# Reshaping a minibinder's sheet against an aspartyl protease

A proline on a strand of the target, an aspartyl protease, sat in the middle of the site, with glutamates, a nonpolar loop patch and the C-terminal tail around it. A 92-residue minibinder covered this surface with its β-sheet. All structures and outcomes here were computed, with each verdict coming from a structure prediction model's interface score and none from an experiment.

Target sequence: MGYIFVKAILEGVNRQEEIELLVDTGATLSTIPEDLAQRLEVPRLKPKRAQLADGRELVVEAGTVQIKINGREAPTTVLIMGMGNEPLLGVETLETLGLKVNPQTRTLEPTRSFVLRL

Starting binder sequence: DYIVQVRQFGVDEDGYIYYFFFFRRENGSRIFVLVYQDKDDPDDFEFDFYYRNISDETLAAYIDEIEDFAEDVIENYFKGEFEVLTATLKLN

Computed backbone of the complex, before any changes:
Amino acid sequence: MGYIFVKAILEGVNRQEEIELLVDTGATLSTIPEDLAQRLEVPRLKPKRAQLADGRELVVEAGTVQIKINGREAPTTVLIMGMGNEPLLGVETLETLGLKVNPQTRTLEPTRSFVLRL
Amino acid sequence: DYIVQVRQFGVDEDGYIYYFFFFRRENGSRIFVLVYQDKDDPDDFEFDFYYRNISDETLAAYIDEIEDFAEDVIENYFKGEFEVLTATLKLN
Repeated sequence: MGYIFVKAILEGVNRQEEIELLVDTGATLSTIPEDLAQRLEVPRLKPKRAQLADGRELVVEAGTVQIKINGREAPTTVLIMGMGNEPLLGVETLETLGLKVNPQTRTLEPTRSFVLRL
Repeated sequence: DYIVQVRQFGVDEDGYIYYFFFFRRENGSRIFVLVYQDKDDPDDFEFDFYYRNISDETLAAYIDEIEDFAEDVIENYFKGEFEVLTATLKLN
């Protein structure tokens, strides 16, 4: 199997939790399930309405969470999805943390300088 | 002192650019701020505050300084995409 799972600490307003995320370089944003977002009390962006291809309307919610992976820590945007979806680690979060996938070793490794400090 | 991490997310389809400010202190206090800047009126900011391990009264005393700090950072310090800025803010 070519799947890569990464342990991450996510911190919201209520608490932090360690979870496993499936690395998905085909996904722009990371994704977490609704029940985790509720337990952490993830701050949510203003909701938007979206229309599915079959005509149904969906309220698409995203939130902002502090994420820590391998000693690197930064705020990232997450999509908040319903039951049955695996938590995903997307490209936006990897780039924010300055991490890339090494496909040969199936690990995350640093790309370059991570944090610009004032 | 609070250690602050900030990120611009640059979403403008609904007329806003948004930012996330995460404030943390060694004593365990945490303040989370979503900031929305109106794309068509960049002096127009909206703030949503969330917090942990700090009293309502203490947060209320900090709000003006946090908003002033956030506006200063947004106006003067963001230069690039995917950047995470780290700063220190003294509140008393």

Each step made one substitution in the running best, and the substitution was carried forward only if it came out ahead.

## The pairing with the tail and the binder's arginines

The first step was T86A, on the binder's fifth strand, where the threonine formed backbone hydrogen bonds with target L116 and L118. The substitution was predicted to be deleterious, and the variant could not be placed reliably. Alanine can make the same backbone bonds, so the contacts alone did not explain the loss. Threonine's β-branched side chain may have helped keep the strand extended for pairing.

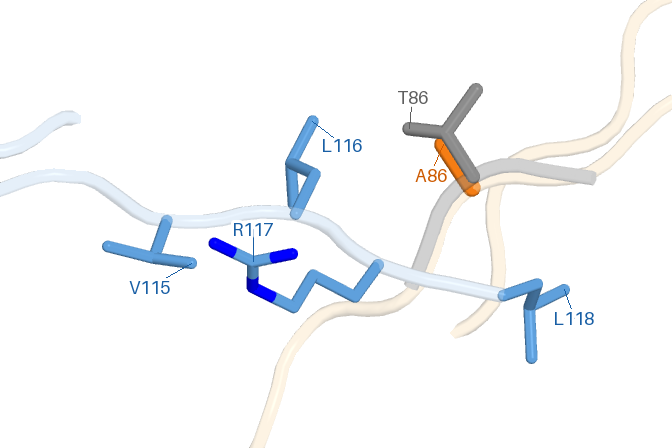
T86A beside target V115 to L118, with the old side chain in gray, the new one in orange and the target's residues in blue. Throughout, dashed lines are the polar contacts of just the one model drawn; a bond that most other predictions lack is treated as absent in the text.

R7V replaced a first-strand arginine that lay against target P75, formed a salt bridge with E92 and hydrogen-bonded to T96. It came out far behind in the prediction, with no dependable binding geometry. Valine is short and uncharged, and presumably could replace neither the reach nor the polar bonds.

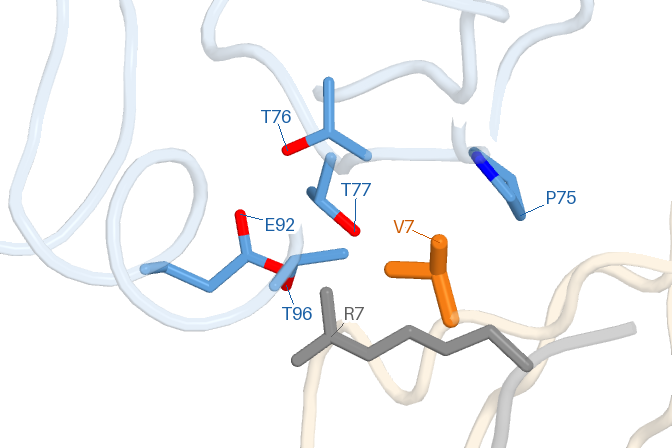
R7V laid onto the earlier design's pose, near target P75, E92 and T96.

On the third strand, R30E reversed the charge of an arginine paired with target E11. This was expected to reduce affinity sharply, and the model settled on no clear complex. A salt bridge had probably become a repulsion between two carboxylates.

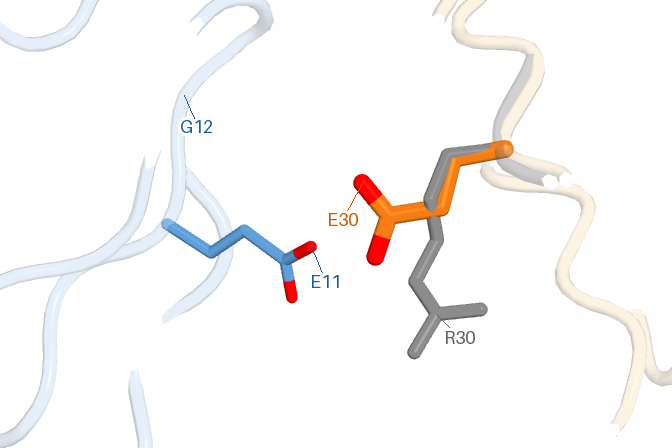
R30E laid onto the earlier design's pose, with target E11 and G12.

R52K changed a fourth-strand arginine that bridged to target E11, hydrogen-bonded to the backbone of G12 and V13, and rested against N14. The variant was inferior by the score, and its placement was uncertain. Lysine kept the charge, which suggested that arginine's flat guanidinium group, able to donate hydrogen bonds in several directions, also mattered.

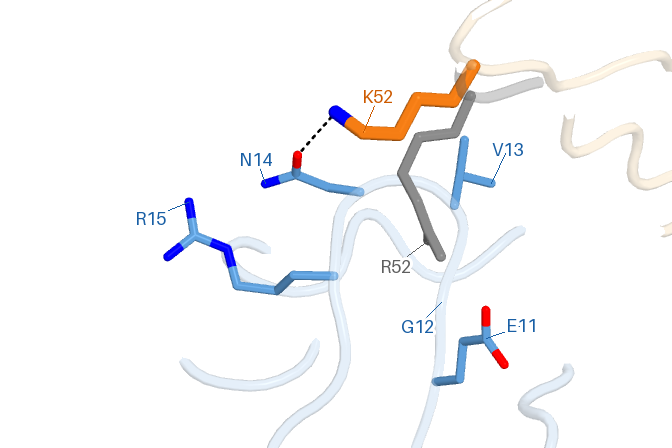
R52K with the target stretch from E11 to R15.

E83Q removed the charge from a binder loop residue that only grazed target L116. It was predicted to be neutral. The glutamine brushed target T96, and binder Q5 gained contact with target P75. With so little interaction to lose, the glutamate appeared dispensable.

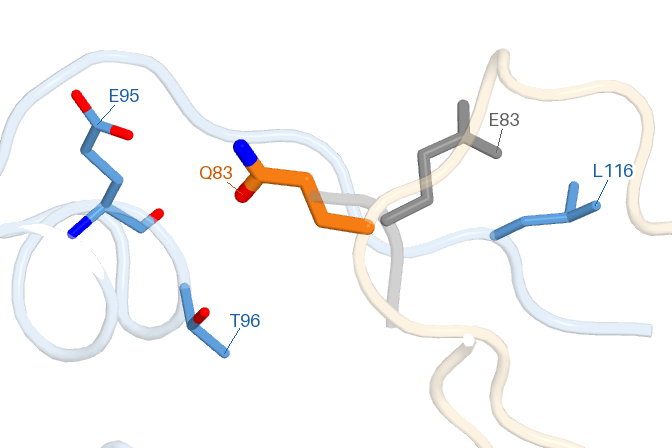
E83Q near target E95, T96 and L116.

## Around the proline and the neighbouring loop

F9T shrank a first-strand phenylalanine that lay over target T64, T76 and T77. The result was level with the running best. The threonine made a backbone hydrogen bond to target T77, while binder Y36 and T86 lost their hydrogen bonds to target K46 and L116, respectively. The ring apparently contributed less than its broad contact suggested.

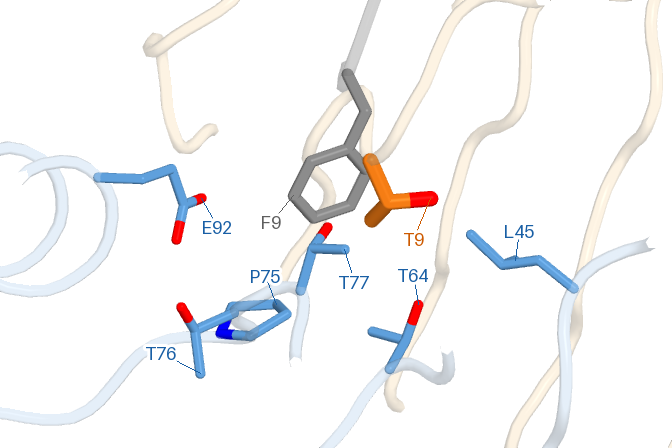
F9T with target T64, P75, T76 and T77.

R7T put a small polar side chain in place of the arginine spanning target P75, E92 and T96. It was predicted to be strongly deleterious and gave no trustworthy pose. Threonine has a hydroxyl but is as short as valine, so both results pointed to a need for length and positive charge.

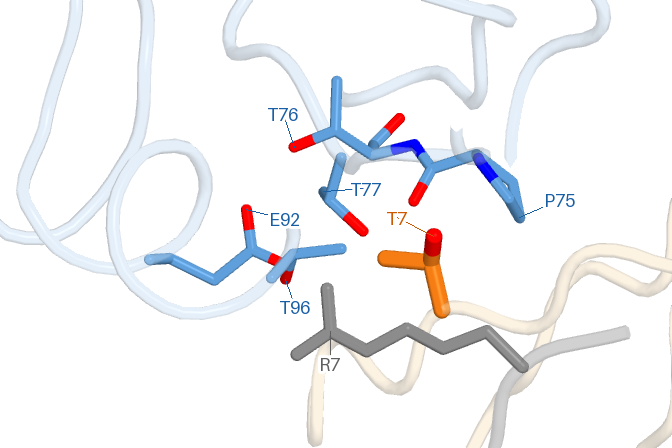
R7T laid onto the earlier design's pose, beside target P75, E92 and T96.

Y36K exchanged a third-strand tyrosine that leaned on target L45 and K46 and hydrogen-bonded to the K46 backbone. The variant was far inferior by the score, and its docking was unresolved. Lysine probably gave up the ring's packing while bringing a positive charge close to the target's own lysine.

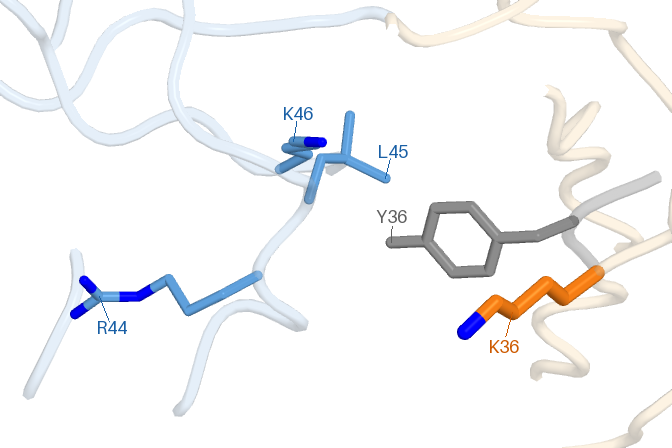
Y36K next to target R44, L45 and K46.

F9S cut the phenylalanine over target T64, T76 and T77 down to a serine. Predicted affinity was essentially unchanged. The serine made a backbone hydrogen bond to target T77, binder F20 reached target L45 and T77, and binder L34 reached target T64, although binder Y36 lost its bond to target K46. Neighbouring side chains may have covered for the missing ring. The starting design remained the running best.

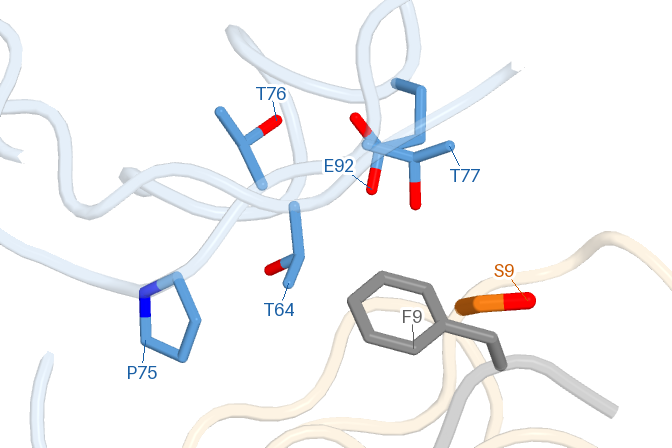
F9S with target T64, P75, T76 and T77.

On the second strand, F20V replaced a phenylalanine resting on target T64 and P75. It came out ahead in the prediction and became the running best. Valine kept both contacts. Binder R30 now packed against target E11 and binder F32 against target T64, while binder Y50 hydrogen-bonded to the target's R44 backbone. In exchange, binder F9 left target T64, binder Y50 left target V13, and binder R52 lost its salt bridge to target E11. A compact side chain well suited to a strand probably let the sheet settle into a better fit.

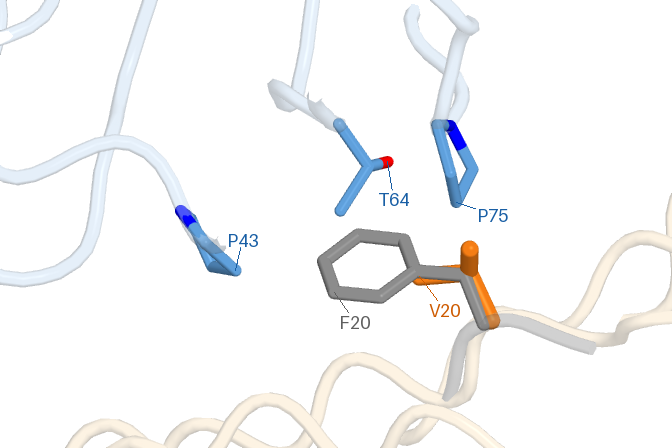
F20V facing target P43, T64 and P75.

In the design now carrying V20, F32Y added a hydroxyl to a third-strand ring nestled among target G12, V13, P43, T64 and V65. This was expected to reduce affinity. The tyrosine kept those contacts and hydrogen-bonded to the backbone of target E11 and Q66, but binder R30 lost its packing against E11. A buried hydroxyl must shed its water, and the new bonds may not have repaid that cost.

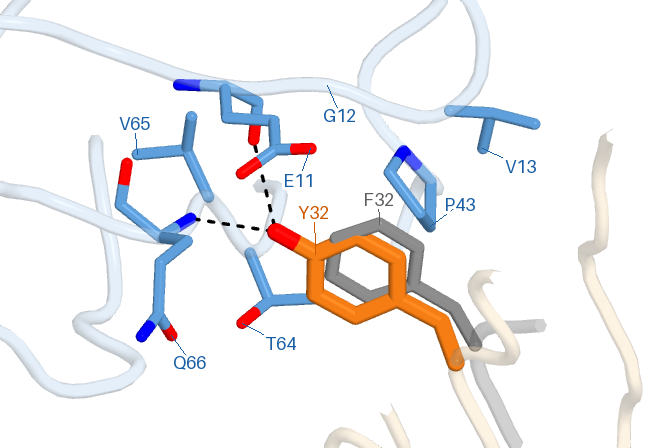
F32Y among target E11, G12, V13, P43, T64, V65 and Q66.

## The rim beside the tail

K79Q altered a binder loop lysine that had no lasting contact with the target. The score rated it a tie. Glutamine found no regular partner either, though binder R30 gained contact with target V13. The position probably lay too far out to matter.

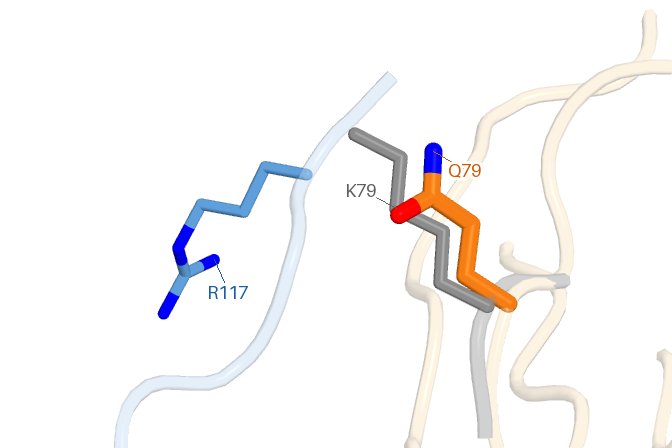
K79Q with target R117.

A87M lengthened a fifth-strand alanine that, in the running best, did not consistently touch the target. It was predicted to be neutral. Methionine only skimmed target L118, and binder T86 lost its backbone bond to that residue. The end of the tail seemed to offer no pocket for the added bulk.

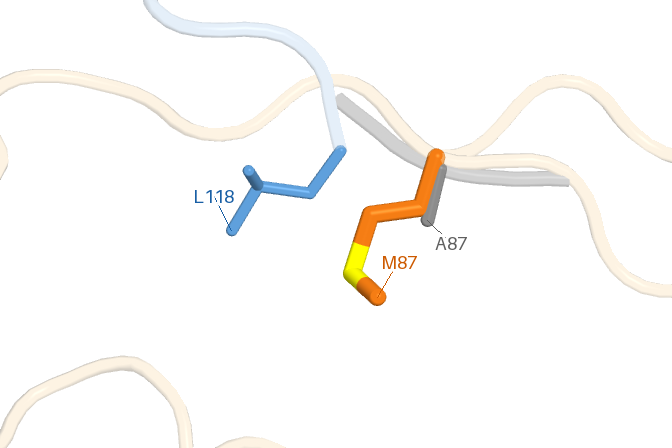
A87M beside target L118.

E83R reversed the charge of the loop glutamate, which by then lightly touched target V115. The variant came out level in the prediction and was not kept. Arginine packed against target E95 and S113, hydrogen-bonded to the E95 backbone and paired its own backbone with F114. Binder F82 gained contact with target L116, while binder Y18 lost target L45. The new interactions may have been offset by that loss or by the cost of ordering flexible segments.

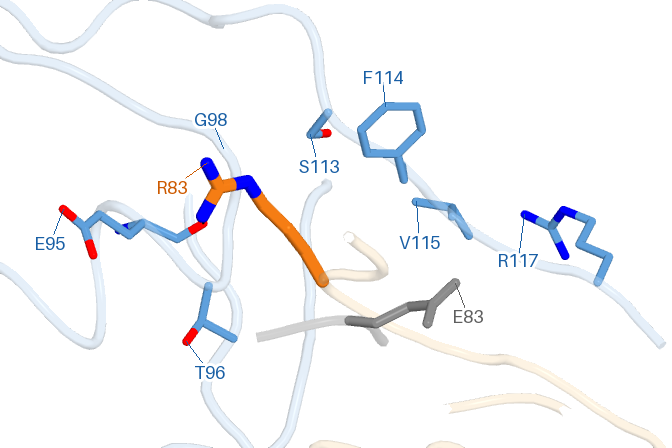
E83R near target E95, S113, F114 and V115.

## The sheet against the target's loop and central strands

L34F enlarged a third-strand leucine that sat against target P43 and L45. It was expected to reduce affinity greatly, and no convincing complex emerged. Since phenylalanine is also nonpolar, size or shape was the likely problem.

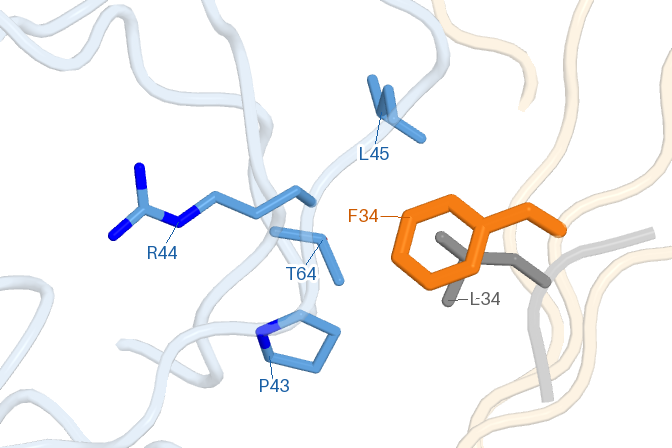
L34F with target P43, R44, L45 and T64.

L34K placed a charge at the same position, where leucine met target P43 and L45. It fell far behind in the prediction, leaving the binder's position in doubt. An ammonium group would probably lose water against this nonpolar patch without finding an acidic partner.

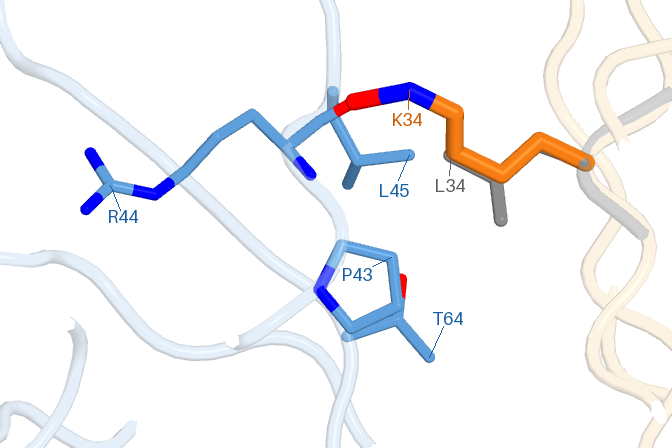
L34K with target P43, R44, L45 and T64.

D12H replaced a first-strand aspartate that formed a salt bridge with target K48. It was neither superior nor inferior by the score. Histidine made only glancing contact with target K46 and K48. Binder R52 traded a salt bridge with target E41 for a hydrogen bond to the target's N14 backbone, binder V84 gained target T96, and binder F22 and R30 lost their packing on target E11. The aspartate's bridge may have been worth little, as is common for charge pairs exposed to water.

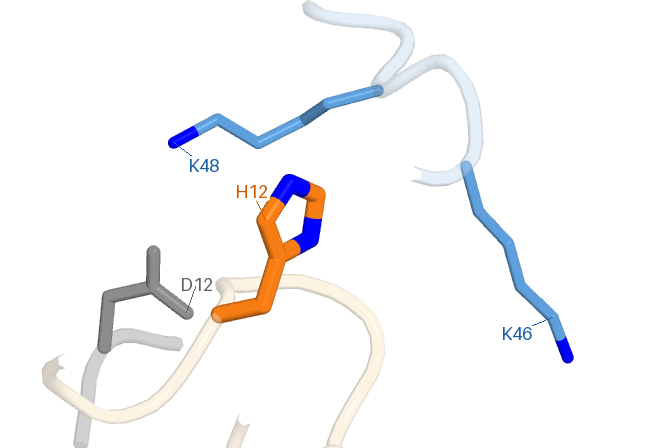
D12H, with the old binder laid onto the new pose, near target K46 and K48.

Q5T shortened a first-strand glutamine that hydrogen-bonded to target Q66 and to the backbone of E73, against which it also lay. The substitution was predicted to be strongly beneficial and joined V20 in the running best. Threonine kept the bond to target Q66 and packed against Q66, A74 and P75. Binder D14 gained a salt bridge with target K46, and binder R30 reached target V13 and the N14 backbone. Binder F9 and Y36 lost their packing on target T77 and K46, respectively, and binder Y50 lost its bond to target R44. As at position 20, a short β-branched residue beside the proline probably seated the sheet better.

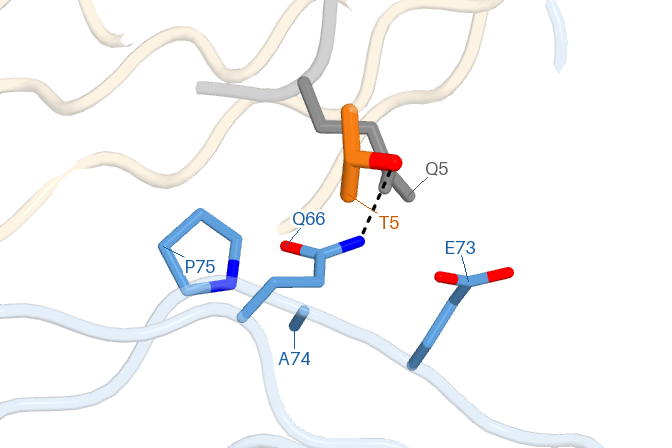
Q5T with target Q66, E73, A74 and P75.

L34Q put an uncharged polar side chain in place of the leucine, which now only brushed target L45 and T64. The variant was inferior by the score. Glutamine made faint contacts with target P43, R44, L45 and T64. Binder F9 gained target P75, while binder R24 lost a salt bridge with target E11. Together with the phenylalanine and lysine results, this suggested that the position needed both moderate size and nonpolar character.

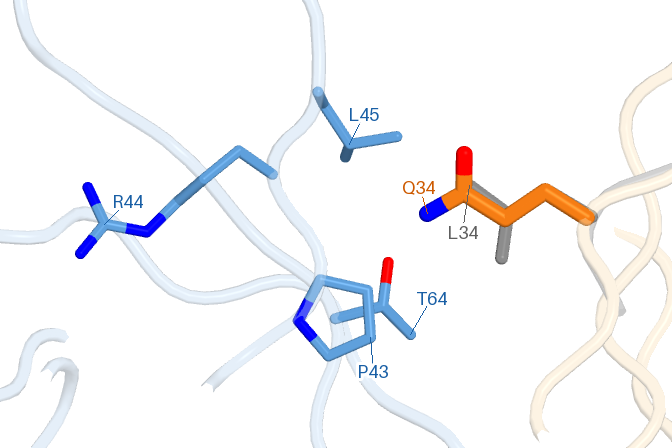
L34Q with target P43, R44, L45 and T64.

## The whole interface

The best design overall carried F20V and Q5T. It came out far ahead of the starting design in the prediction, and its interface was modelled with confidence.

Final binder sequence: DYIVTVRQFGVDEDGYIYYVFFFRRENGSRIFVLVYQDKDDPDDFEFDFYYRNISDETLAAYIDEIEDFAEDVIENYFKGEFEVLTATLKLN

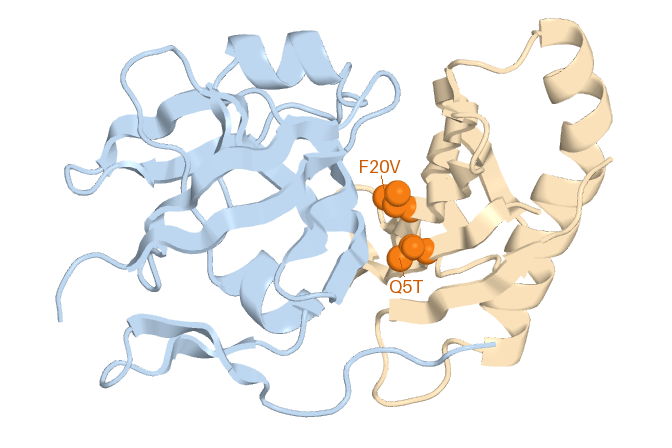
The final complex, with the target in pale blue, the binder in pale orange and the side chains that differ from the start as orange spheres.

The predictions favored compact β-branched side chains at binder positions 5 and 20, both against target P75: threonine where a hydrogen bond to target Q66 was available, and valine beside target T64. That preference did not extend to binder position 7, where arginine reached past the proline to target E92 and T96. Arginine was also favored at binder positions 30 and 52, which in the final model paired with target E11 and E41, respectively.

Along the binder's third strand, the predictions preferred phenylalanine to tyrosine at 32, leucine to bulkier or polar residues at 34, and tyrosine to lysine at 36. On the fifth strand, which paired with the target's tail, they preferred threonine to alanine at 86. Binder positions 9, 12, 79, 83 and 87 tolerated the substitutions tried but gained nothing, even when contacts were added. The changes most strongly disfavored were shortening binder R7, placing like charges opposite target E11 or K46, and putting a ring or a charge at binder position 34.